# Designing an antibody Fv against Streptococcus hemagglutinin

Target, Streptococcus hemagglutinin (residues unprefixed): MQEFFETDFGEQLKSSVRKTKRQYDGQTIYEVVDKSIPGLKKGDQLYLDGSHKDHIEVFDKRGKFKKVINLDGSVNDVKTKNALGRNI

Starting Fv (heavy chain H: and light chain L:, each numbered sequentially): VH: DVQLVESGGGLVQPGGSRKLSCAASGFTKKYETMHWVRQAPEKGLEWVAYISLKGNSKYYADTVKGRFTISRDNPKNTLFLQMTSLRSEDTAMYYCARYEFNKKVFAAVMKVWGAGTTVTVSS VL: DIQLTQSPASLAVSLGQRVTISCRASESVSLTEIDYLQWYQQKPGQPPKLLIYAASNLESGVPARFSGSGSGTDFSLNIHPVEEDDIAMYFCQQSLKSKLTFGGGTKLEIK

Here is the predicted structure of the unmutated complex.
Amino acid sequence: MQEFFETDFGEQLKSSVRKTKRQYDGQTIYEVVDKSIPGLKKGDQLYLDGSHKDHIEVFDKRGKFKKVINLDGSVNDVKTKNALGRNI
Amino acid sequence: DVQLVESGGGLVQPGGSRKLSCAASGFTKKYETMHWVRQAPEKGLEWVAYISLKGNSKYYADTVKGRFTISRDNPKNTLFLQMTSLRSEDTAMYYCARYEFNKKVFAAVMKVWGAGTTVTVSS
Amino acid sequence: DIQLTQSPASLAVSLGQRVTISCRASESVSLTEIDYLQWYQQKPGQPPKLLIYAASNLESGVPARFSGSGSGTDFSLNIHPVEEDDIAMYFCQQSLKSKLTFGGGTKLEIK
């Protein structure tokens, strides 16, 4: 996540998330604390993919999958489609 | 001030090869997703290729897949398009374009464009 | 792949009139309440310039007489009142899919 927060997207997102003590697949979960972001709600959960660390996985506060985002902030359309129905 | 400058265009024979470059300057953010977009004479815009900010993900239009390779040299802030097996329909102005993330709409957008470099494929 | 169909292909209007340019997508370009649809202006001899991002958001420095609307598959660019500076090609573009696509373009002329 530190490398992500150094990207343009990550830098702009940093103030809208906070680090939690929870982990998924060895990756720290961050929680959305800002309601002003389109497509995200307060309590939504984010983590950096553990395999290649090249995308962000987004879940709602209940752990239901929402979308996969590239490190530039664009939608990863293939991974989003393939991950429909996942839970954490 | 931010700027993208393409180079490497020119006249090339069918079946030939050419490598385009795009030099980025003035950006405070070191790396970002880059694209190539082309425009044939008196035609519309055609997206050609995408390369992720680290260079580890690449996408191509079907019209160029297998013939063109996008790459980047991040320490030098330079984007490349290696073109091979060139055809007359590849004749176009080639632009590089850079994404910029916009938090207001939570999306990446092609905001900064170069002035383009022309490739002419003619026998 | 998502195809974008623009209409009309060209038009000529008098100064001060309203212009509406349509962009229709072959499938939705909206996800999680975000519309991944941009509009670009291209004047002769120049690269494209961003006008509208995410369907309806005006880029900084673009005159307020430009506006965008729509969602899902149907989008419009509106220009009112039309000025001489607006003579250009106009393109819509989707960015939901990693294989980006542009509309065929619309040429605007002043009578």

All structures and binding outcomes here are computed estimates, untested by experiment.

1. What is the likely effect of changing H:phenylalanine 101 to tyrosine, H:alanine 107 to asparagine and L:isoleucine 34 to tyrosine? Result: Likely a large loss in binding, so the starting design remains the incumbent. Originally, H:Phe101 rests against the target's Phe9, Gln12 and Gly73, H:Ala107 grazes Gly73, and L:Ile34 meets Pro38 and Gly39. Larger, more polar groups may fit poorly, but the variant cannot be placed reliably.

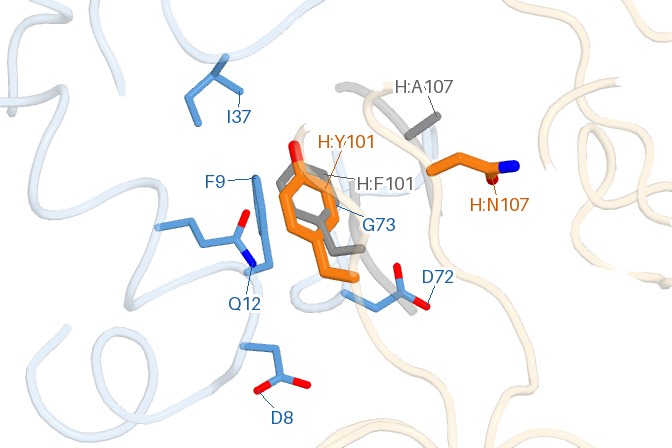
Substitutions H:Phe101 to tyrosine and H:Ala107 to asparagine near Phe9, Gln12 and Gly73, with old side chains gray, new ones orange and target residues blue. The close-ups each come from a single predicted structure, whose polar contacts are dashed; the text follows the consensus of the predictions, so the two can differ.

2. Does changing H:tyrosine 31 to histidine, H:phenylalanine 106 to tyrosine, H:valine 109 to isoleucine and L:serine 98 to threonine hurt or help binding? Result: It is predicted to help, and all four substitutions carry forward. In CDR-H3, H:Tyr106 keeps Phe9, Ile37 and Pro38, trades Leu40 and Ile69 for Leu13, and hydrogen-bonds to the Gln12 backbone. L:Thr98 preserves the bonds to Asp77, while H:31 and H:109 make no lasting contact. The added hydrogen bond may contribute, as may a new salt bridge from H:Lys30 to Glu11.

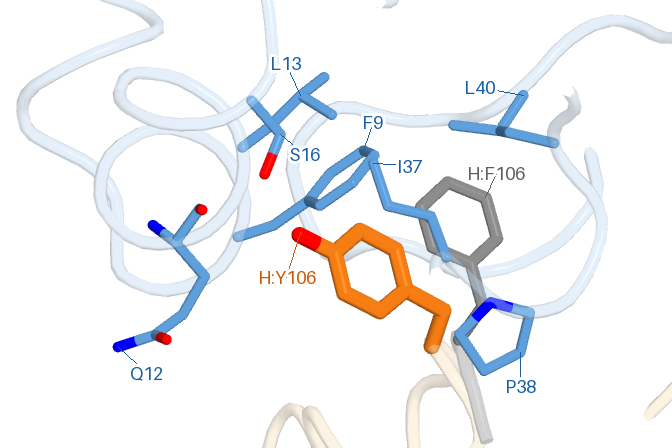
H:Phe106 to tyrosine, beside Phe9, Gln12, Ile37 and Pro38.

3. Is binding better with H:alanine 107 to glycine, H:alanine 108 to asparagine, L:tyrosine 36 to glycine and L:threonine 98 to valine? Result: No, it is predicted to be far worse. No dependable complex emerges. Glycine removes the ring that lay against Val75, valine lacks a hydroxyl for Asp77, and asparagine may crowd Asp72 and Ser74.

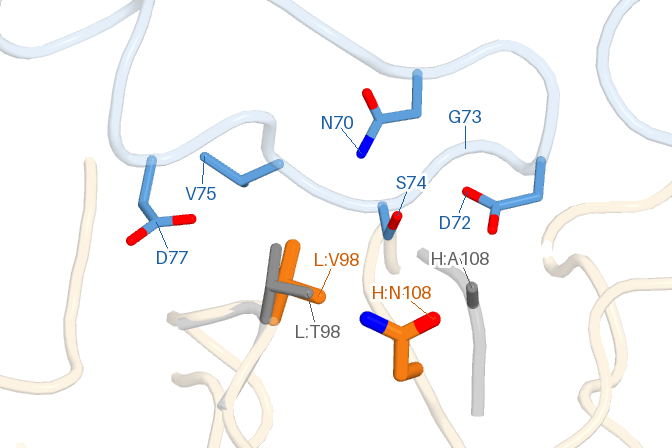
L:Thr98 to valine and H:Ala108 to asparagine, overlaid on the incumbent's pose near Asp72, Ser74 and Asp77.

4. What would you expect L:leucine 96 to glutamine and L:threonine 98 to tyrosine to do to binding? Result: Probably weaken it greatly. In the incumbent, these CDR-L3 residues contact Val75 and bond to Asp77, respectively. The new arrangement is uncertain, but glutamine is less hydrophobic and tyrosine may be too long to replace threonine.

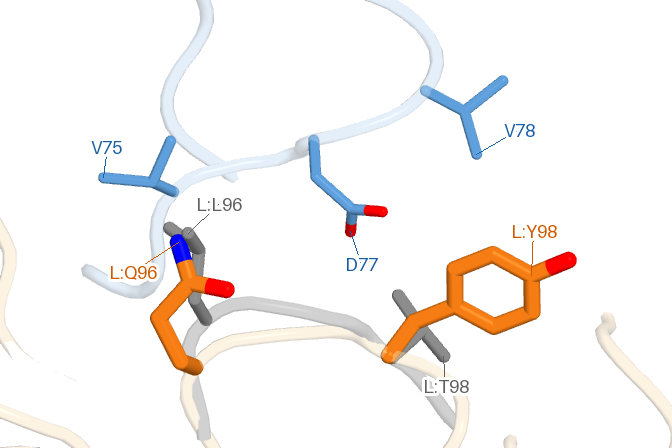
L:Thr98 to tyrosine and L:Leu96 to glutamine, near Val75 and Asp77.

5. What is the likely effect of H:asparagine 56 to serine, H:serine 57 to aspartate and H:alanine 108 to proline? Result: Likely a gain in binding, making this the incumbent. Both CDR-H2 positions previously only brushed Asp54. Now H:Ser56 hydrogen-bonds to it and touches His52, while H:Asp57 forms a salt bridge with Lys79, perhaps outweighing repulsion from Asp54. H:Pro108 keeps alanine's contacts with Asp72 and Ser74 and may stiffen CDR-H3.

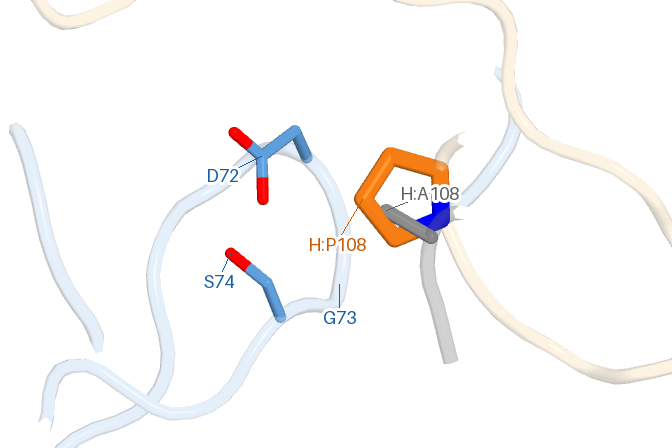
H:Ala108 to proline, beside Asp72, Gly73 and Ser74.

6. Does changing H:lysine 30 to asparagine, H:lysine 54 to histidine, H:proline 108 to leucine and L:leucine 31 to serine hurt or help? Result: It is predicted to hurt binding badly, leaving no trustworthy pose. H:Lys30 and L:Leu31 lack steady contacts in the incumbent, so suspicion falls on losing the H:Lys54 salt bridge to Glu3 and the proline beside Asp72.

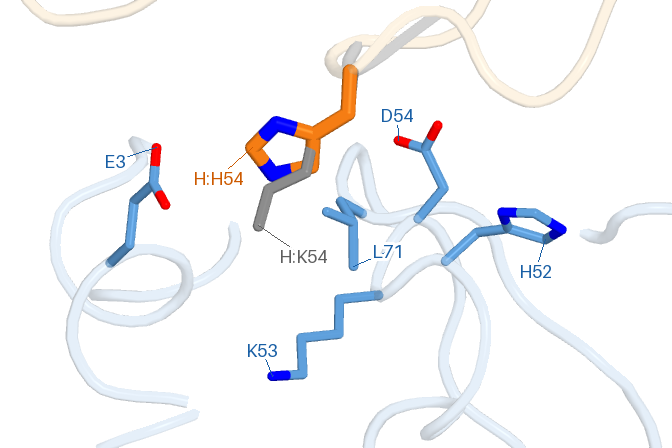
H:Lys54 to histidine, near Glu3, Lys53 and Asp54.

7. Is binding better with H:tyrosine 50 to phenylalanine, H:phenylalanine 101 to tyrosine, H:tyrosine 106 to arginine and L:leucine 31 to tryptophan? Result: No, likely worse. H:Phe50 loses the hydrogen bond to Asn70, and H:Arg106 gives up Ile37 while bonding to the Ser36 backbone. These losses may outweigh the new packing of H:Tyr101 against Gln12 and of L:Trp31 against Gly39, Lys67 and Val75.

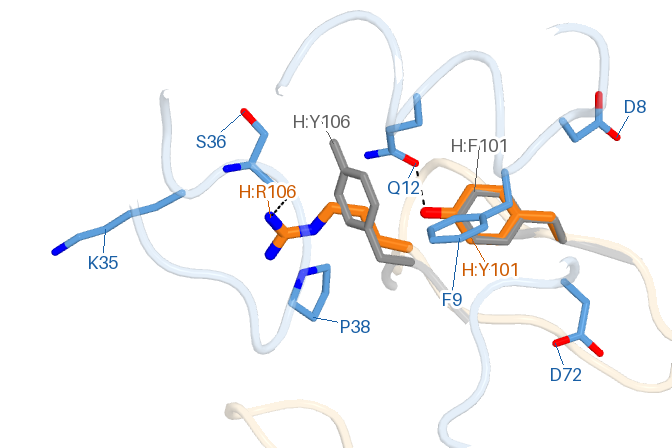
H:Tyr106 to arginine and H:Phe101 to tyrosine, near Phe9, Gln12, Ser36 and Pro38.

8. What would you expect from H:threonine 33 to alanine, H:aspartate 57 to phenylalanine and L:lysine 97 to arginine? Result: Probably much weaker binding. H:Ala33 still touches Asp72 but loses its hydrogen bond. H:Phe57 lies against Asp54, His55 and Lys79 without the salt bridge, and L:Arg97 meets Asp77 as lysine did. Packing seems a poor replacement for these polar bonds.

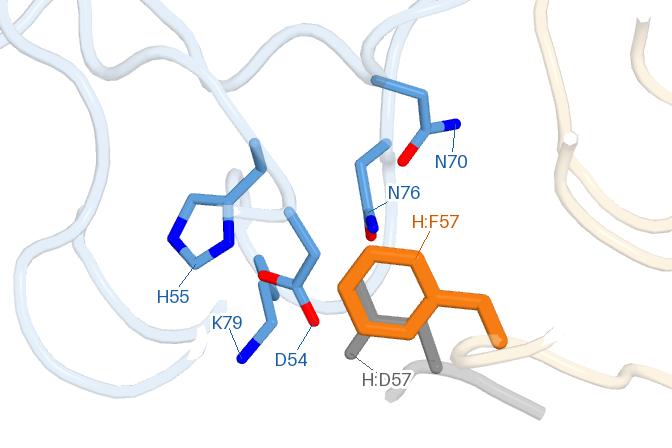
H:Asp57 to phenylalanine, beside Asp54, His55 and Lys79.

9. What is the likely effect of H:tyrosine 106 to proline and L:threonine 98 to aspartate? Result: Likely a large loss in binding. The variant's placement is unresolved, but proline removes the aromatic ring covering Ile37 and Pro38, and aspartate would probably repel Asp77.

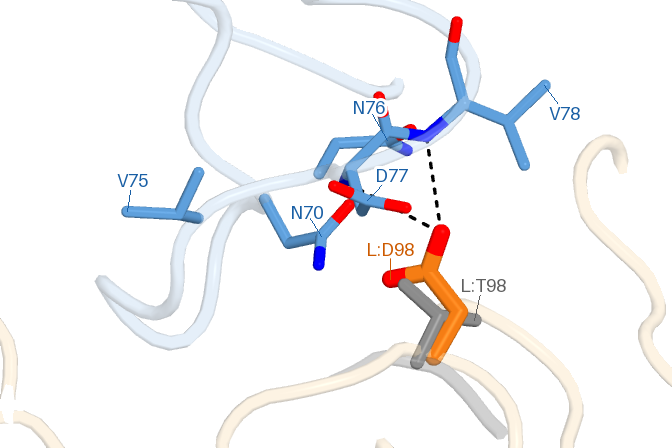
L:Thr98 to aspartate, near Asn76 and Asp77.

10. Does changing H:lysine 54 to aspartate, H:tyrosine 99 to asparagine and H:proline 108 to leucine hurt or help? Result: It is expected to hurt binding severely. Without a reliable structure, the plausible causes are the reversed charge facing Glu3 and the replacement of two rings that rest on Asp72.

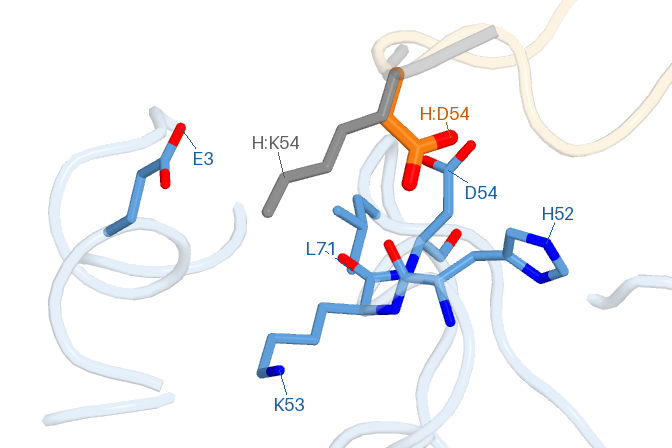
H:Lys54 to aspartate, overlaid on the incumbent's pose near Glu3 and Asp54.

11. Is binding better with H:lysine 29 to glycine and H:proline 108 to arginine? Result: No, likely far worse. H:Gly29 loses contact with Asp8. H:Arg108 adds a hydrogen bond to Ser74, yet H:Thr33 and H:Tyr99 stop packing against Asp72, suggesting that its bulk disturbs its neighbors.

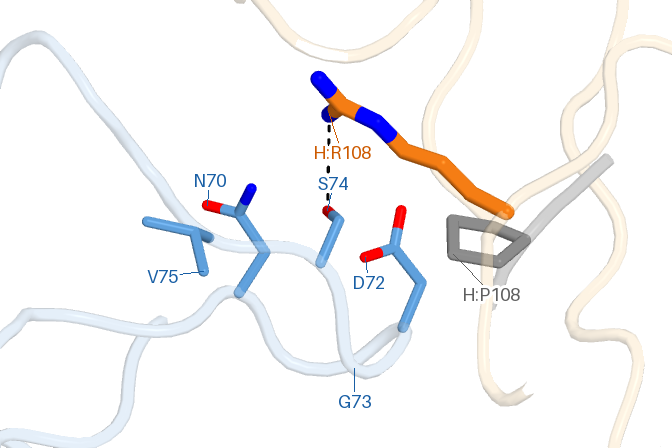
H:Pro108 to arginine, beside Asp72 and Ser74.

12. What would you expect from H:tyrosine 50 to methionine, H:proline 108 to leucine and L:leucine 96 to isoleucine? Result: Probably much weaker binding. H:Met50 loses the Asn70 bond, and neither residue at L:96 makes steady contact. H:Leu108 retains proline's partners, but H:Thr33 and H:Tyr99 again lose their packing against Asp72, consistent with crowding.

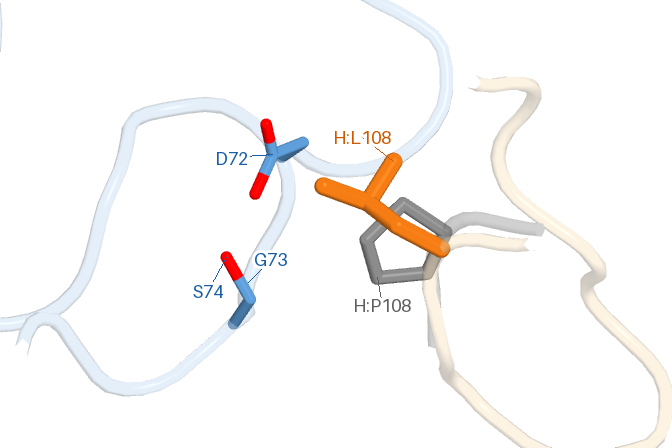
H:Pro108 to leucine, beside Asp72, Gly73 and Ser74.

13. What is the likely effect of H:tyrosine 106 to phenylalanine and L:threonine 98 to asparagine? Result: Likely no real change, so the incumbent stays. H:Phe106 keeps Ile37 and Pro38 and adds Phe9 and Gln12. L:Asn98 keeps the Asp77 bonds and adds others to Asn70 and Asn76. The extra contacts bring no predicted gain, and the H:Tyr106 hydroxyl appears dispensable.

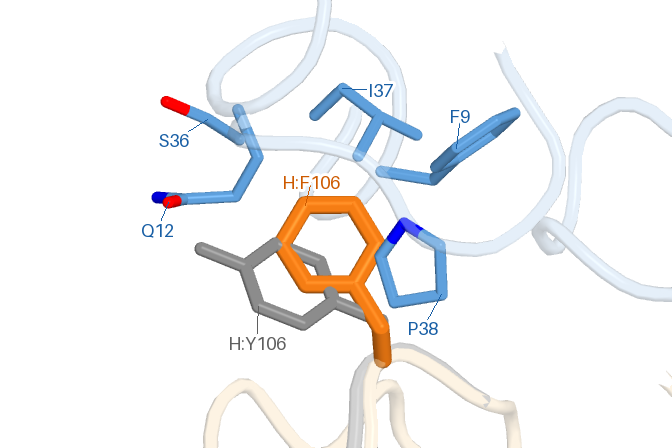
H:Tyr106 to phenylalanine, among Phe9, Gln12, Ile37 and Pro38.

14. Does changing H:leucine 53 to isoleucine, H:serine 56 to asparagine and L:threonine 98 to asparagine hurt or help? Result: Probably neither, and none carries forward. H:Ile53 touches Asp72 as well as Leu71, H:Asn56 reproduces serine's contacts, and L:Asn98 again holds Asp77. Serine itself may therefore not explain the gain in variant 5.

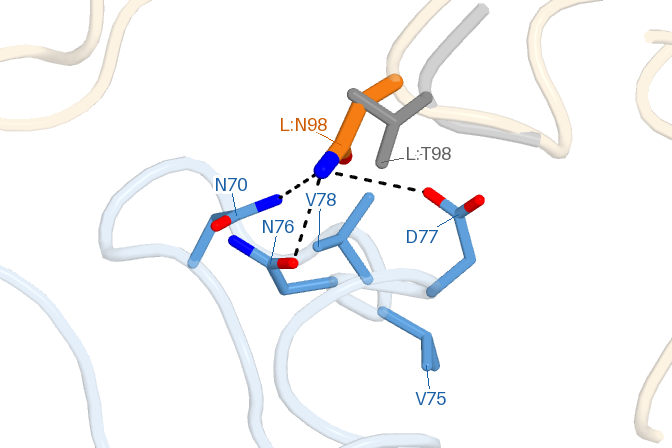
L:Thr98 to asparagine, near Asn70, Asn76 and Asp77.

15. Is binding better with H:lysine 29 to histidine and H:leucine 53 to histidine? Result: No, likely worse. H:His29 loses Asp8. H:His53 keeps Leu71, reaches Asp72 and bonds through its backbone to Asp54, but H:Lys54 lets go of Lys53 and H:Thr33 loses its packing against Asp72. The ring may unsettle these neighboring contacts.

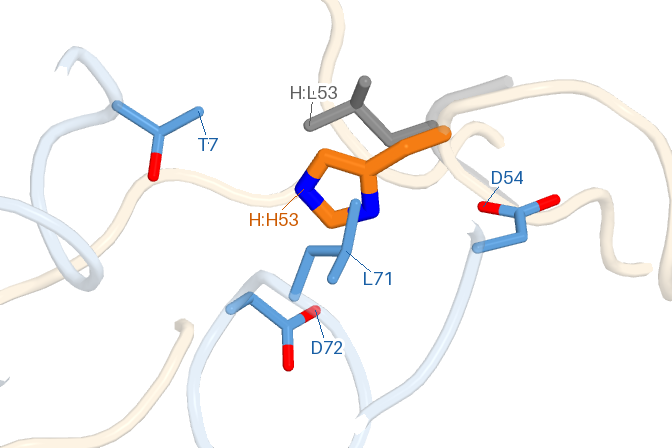
H:Leu53 to histidine, near Asp54, Leu71 and Asp72.

16. What would you expect from H:lysine 54 to phenylalanine, H:tyrosine 59 to phenylalanine, H:proline 108 to glycine and L:leucine 31 to glutamine? Result: Probably much weaker binding. H:Phe54 forfeits the Glu3 salt bridge, and H:Phe59 the Asn76 hydrogen bond. H:Gly108 exchanges proline's packing for a backbone bond to Asp72, while L:Gln31 merely skims Val75. Lost polar bonds and a looser loop could both matter.

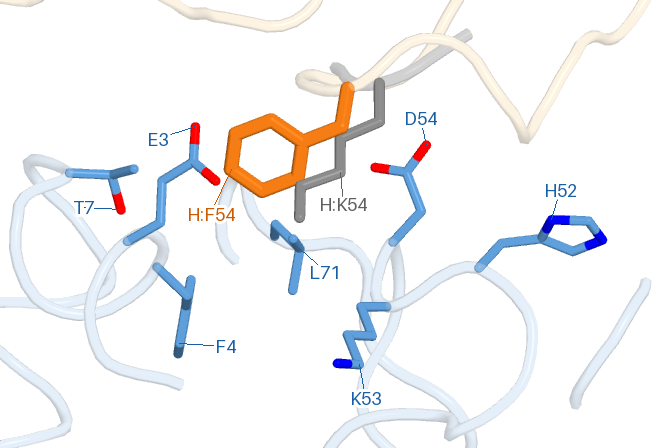
H:Lys54 to phenylalanine, near Glu3, Asp54 and Leu71.

17. What is the likely effect of H:leucine 53 to isoleucine and L:threonine 32 to aspartate? Result: Likely a gain in binding, and both are kept. H:Ile53 again adds Asp72 to its Leu71 contact. In CDR-L1, L:Asp32 stays against Gly39 and gains a salt bridge to Lys67. Since isoleucine also appears in the neutral variant 14, the bridge is the likelier cause, though neither substitution is tested alone.

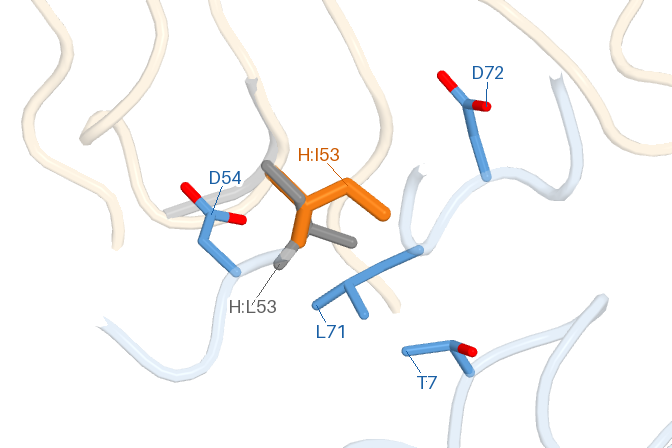
H:Leu53 to isoleucine, beside Leu71 and Asp72.

Variant 17 is the best overall, combining the substitutions of variants 2, 5 and 17, and is predicted to bind far better than the start.

Final sequence: VH: DVQLVESGGGLVQPGGSRKLSCAASGFTKKHETMHWVRQAPEKGLEWVAYISIKGSDKYYADTVKGRFTISRDNPKNTLFLQMTSLRSEDTAMYYCARYEFNKKVYAPIMKVWGAGTTVTVSS VL: DIQLTQSPASLAVSLGQRVTISCRASESVSLDEIDYLQWYQQKPGQPPKLLIYAASNLESGVPARFSGSGSGTDFSLNIHPVEEDDIAMYFCQQSLKTKLTFGGGTKLEIK

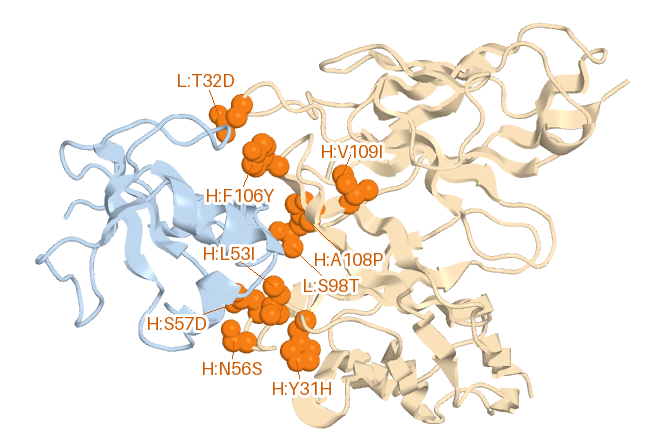
The final complex, with the target pale blue, the binder pale orange and side chains that differ from the start as orange spheres.

Because substitutions always come in groups, preferences at single positions are inferences. The predictions favor complementary charges: H:Lys54 facing Glu3, H:Lys30 near Asp8 and Glu11, H:Asp57 facing Lys79, and L:Asp32 facing Lys67. They favor hydroxyls on H:Thr33, H:Tyr50 and H:Tyr59 for Asp72, Asn70 and Asn76, respectively, and small, neutral polar residues at H:56 for Asp54 and at L:98 for Asp77.

For packing, they favor H:Phe101 against Phe9, phenylalanine or tyrosine at H:106 over Ile37 and Pro38, leucine or isoleucine at H:53 against Leu71, and H:Tyr99 with a compact H:Pro108 beside Asp72. They argue against glycine or larger side chains at H:108, aspartate at H:54 or L:98, and giving up a salt bridge or hydrogen bond merely to touch more surface.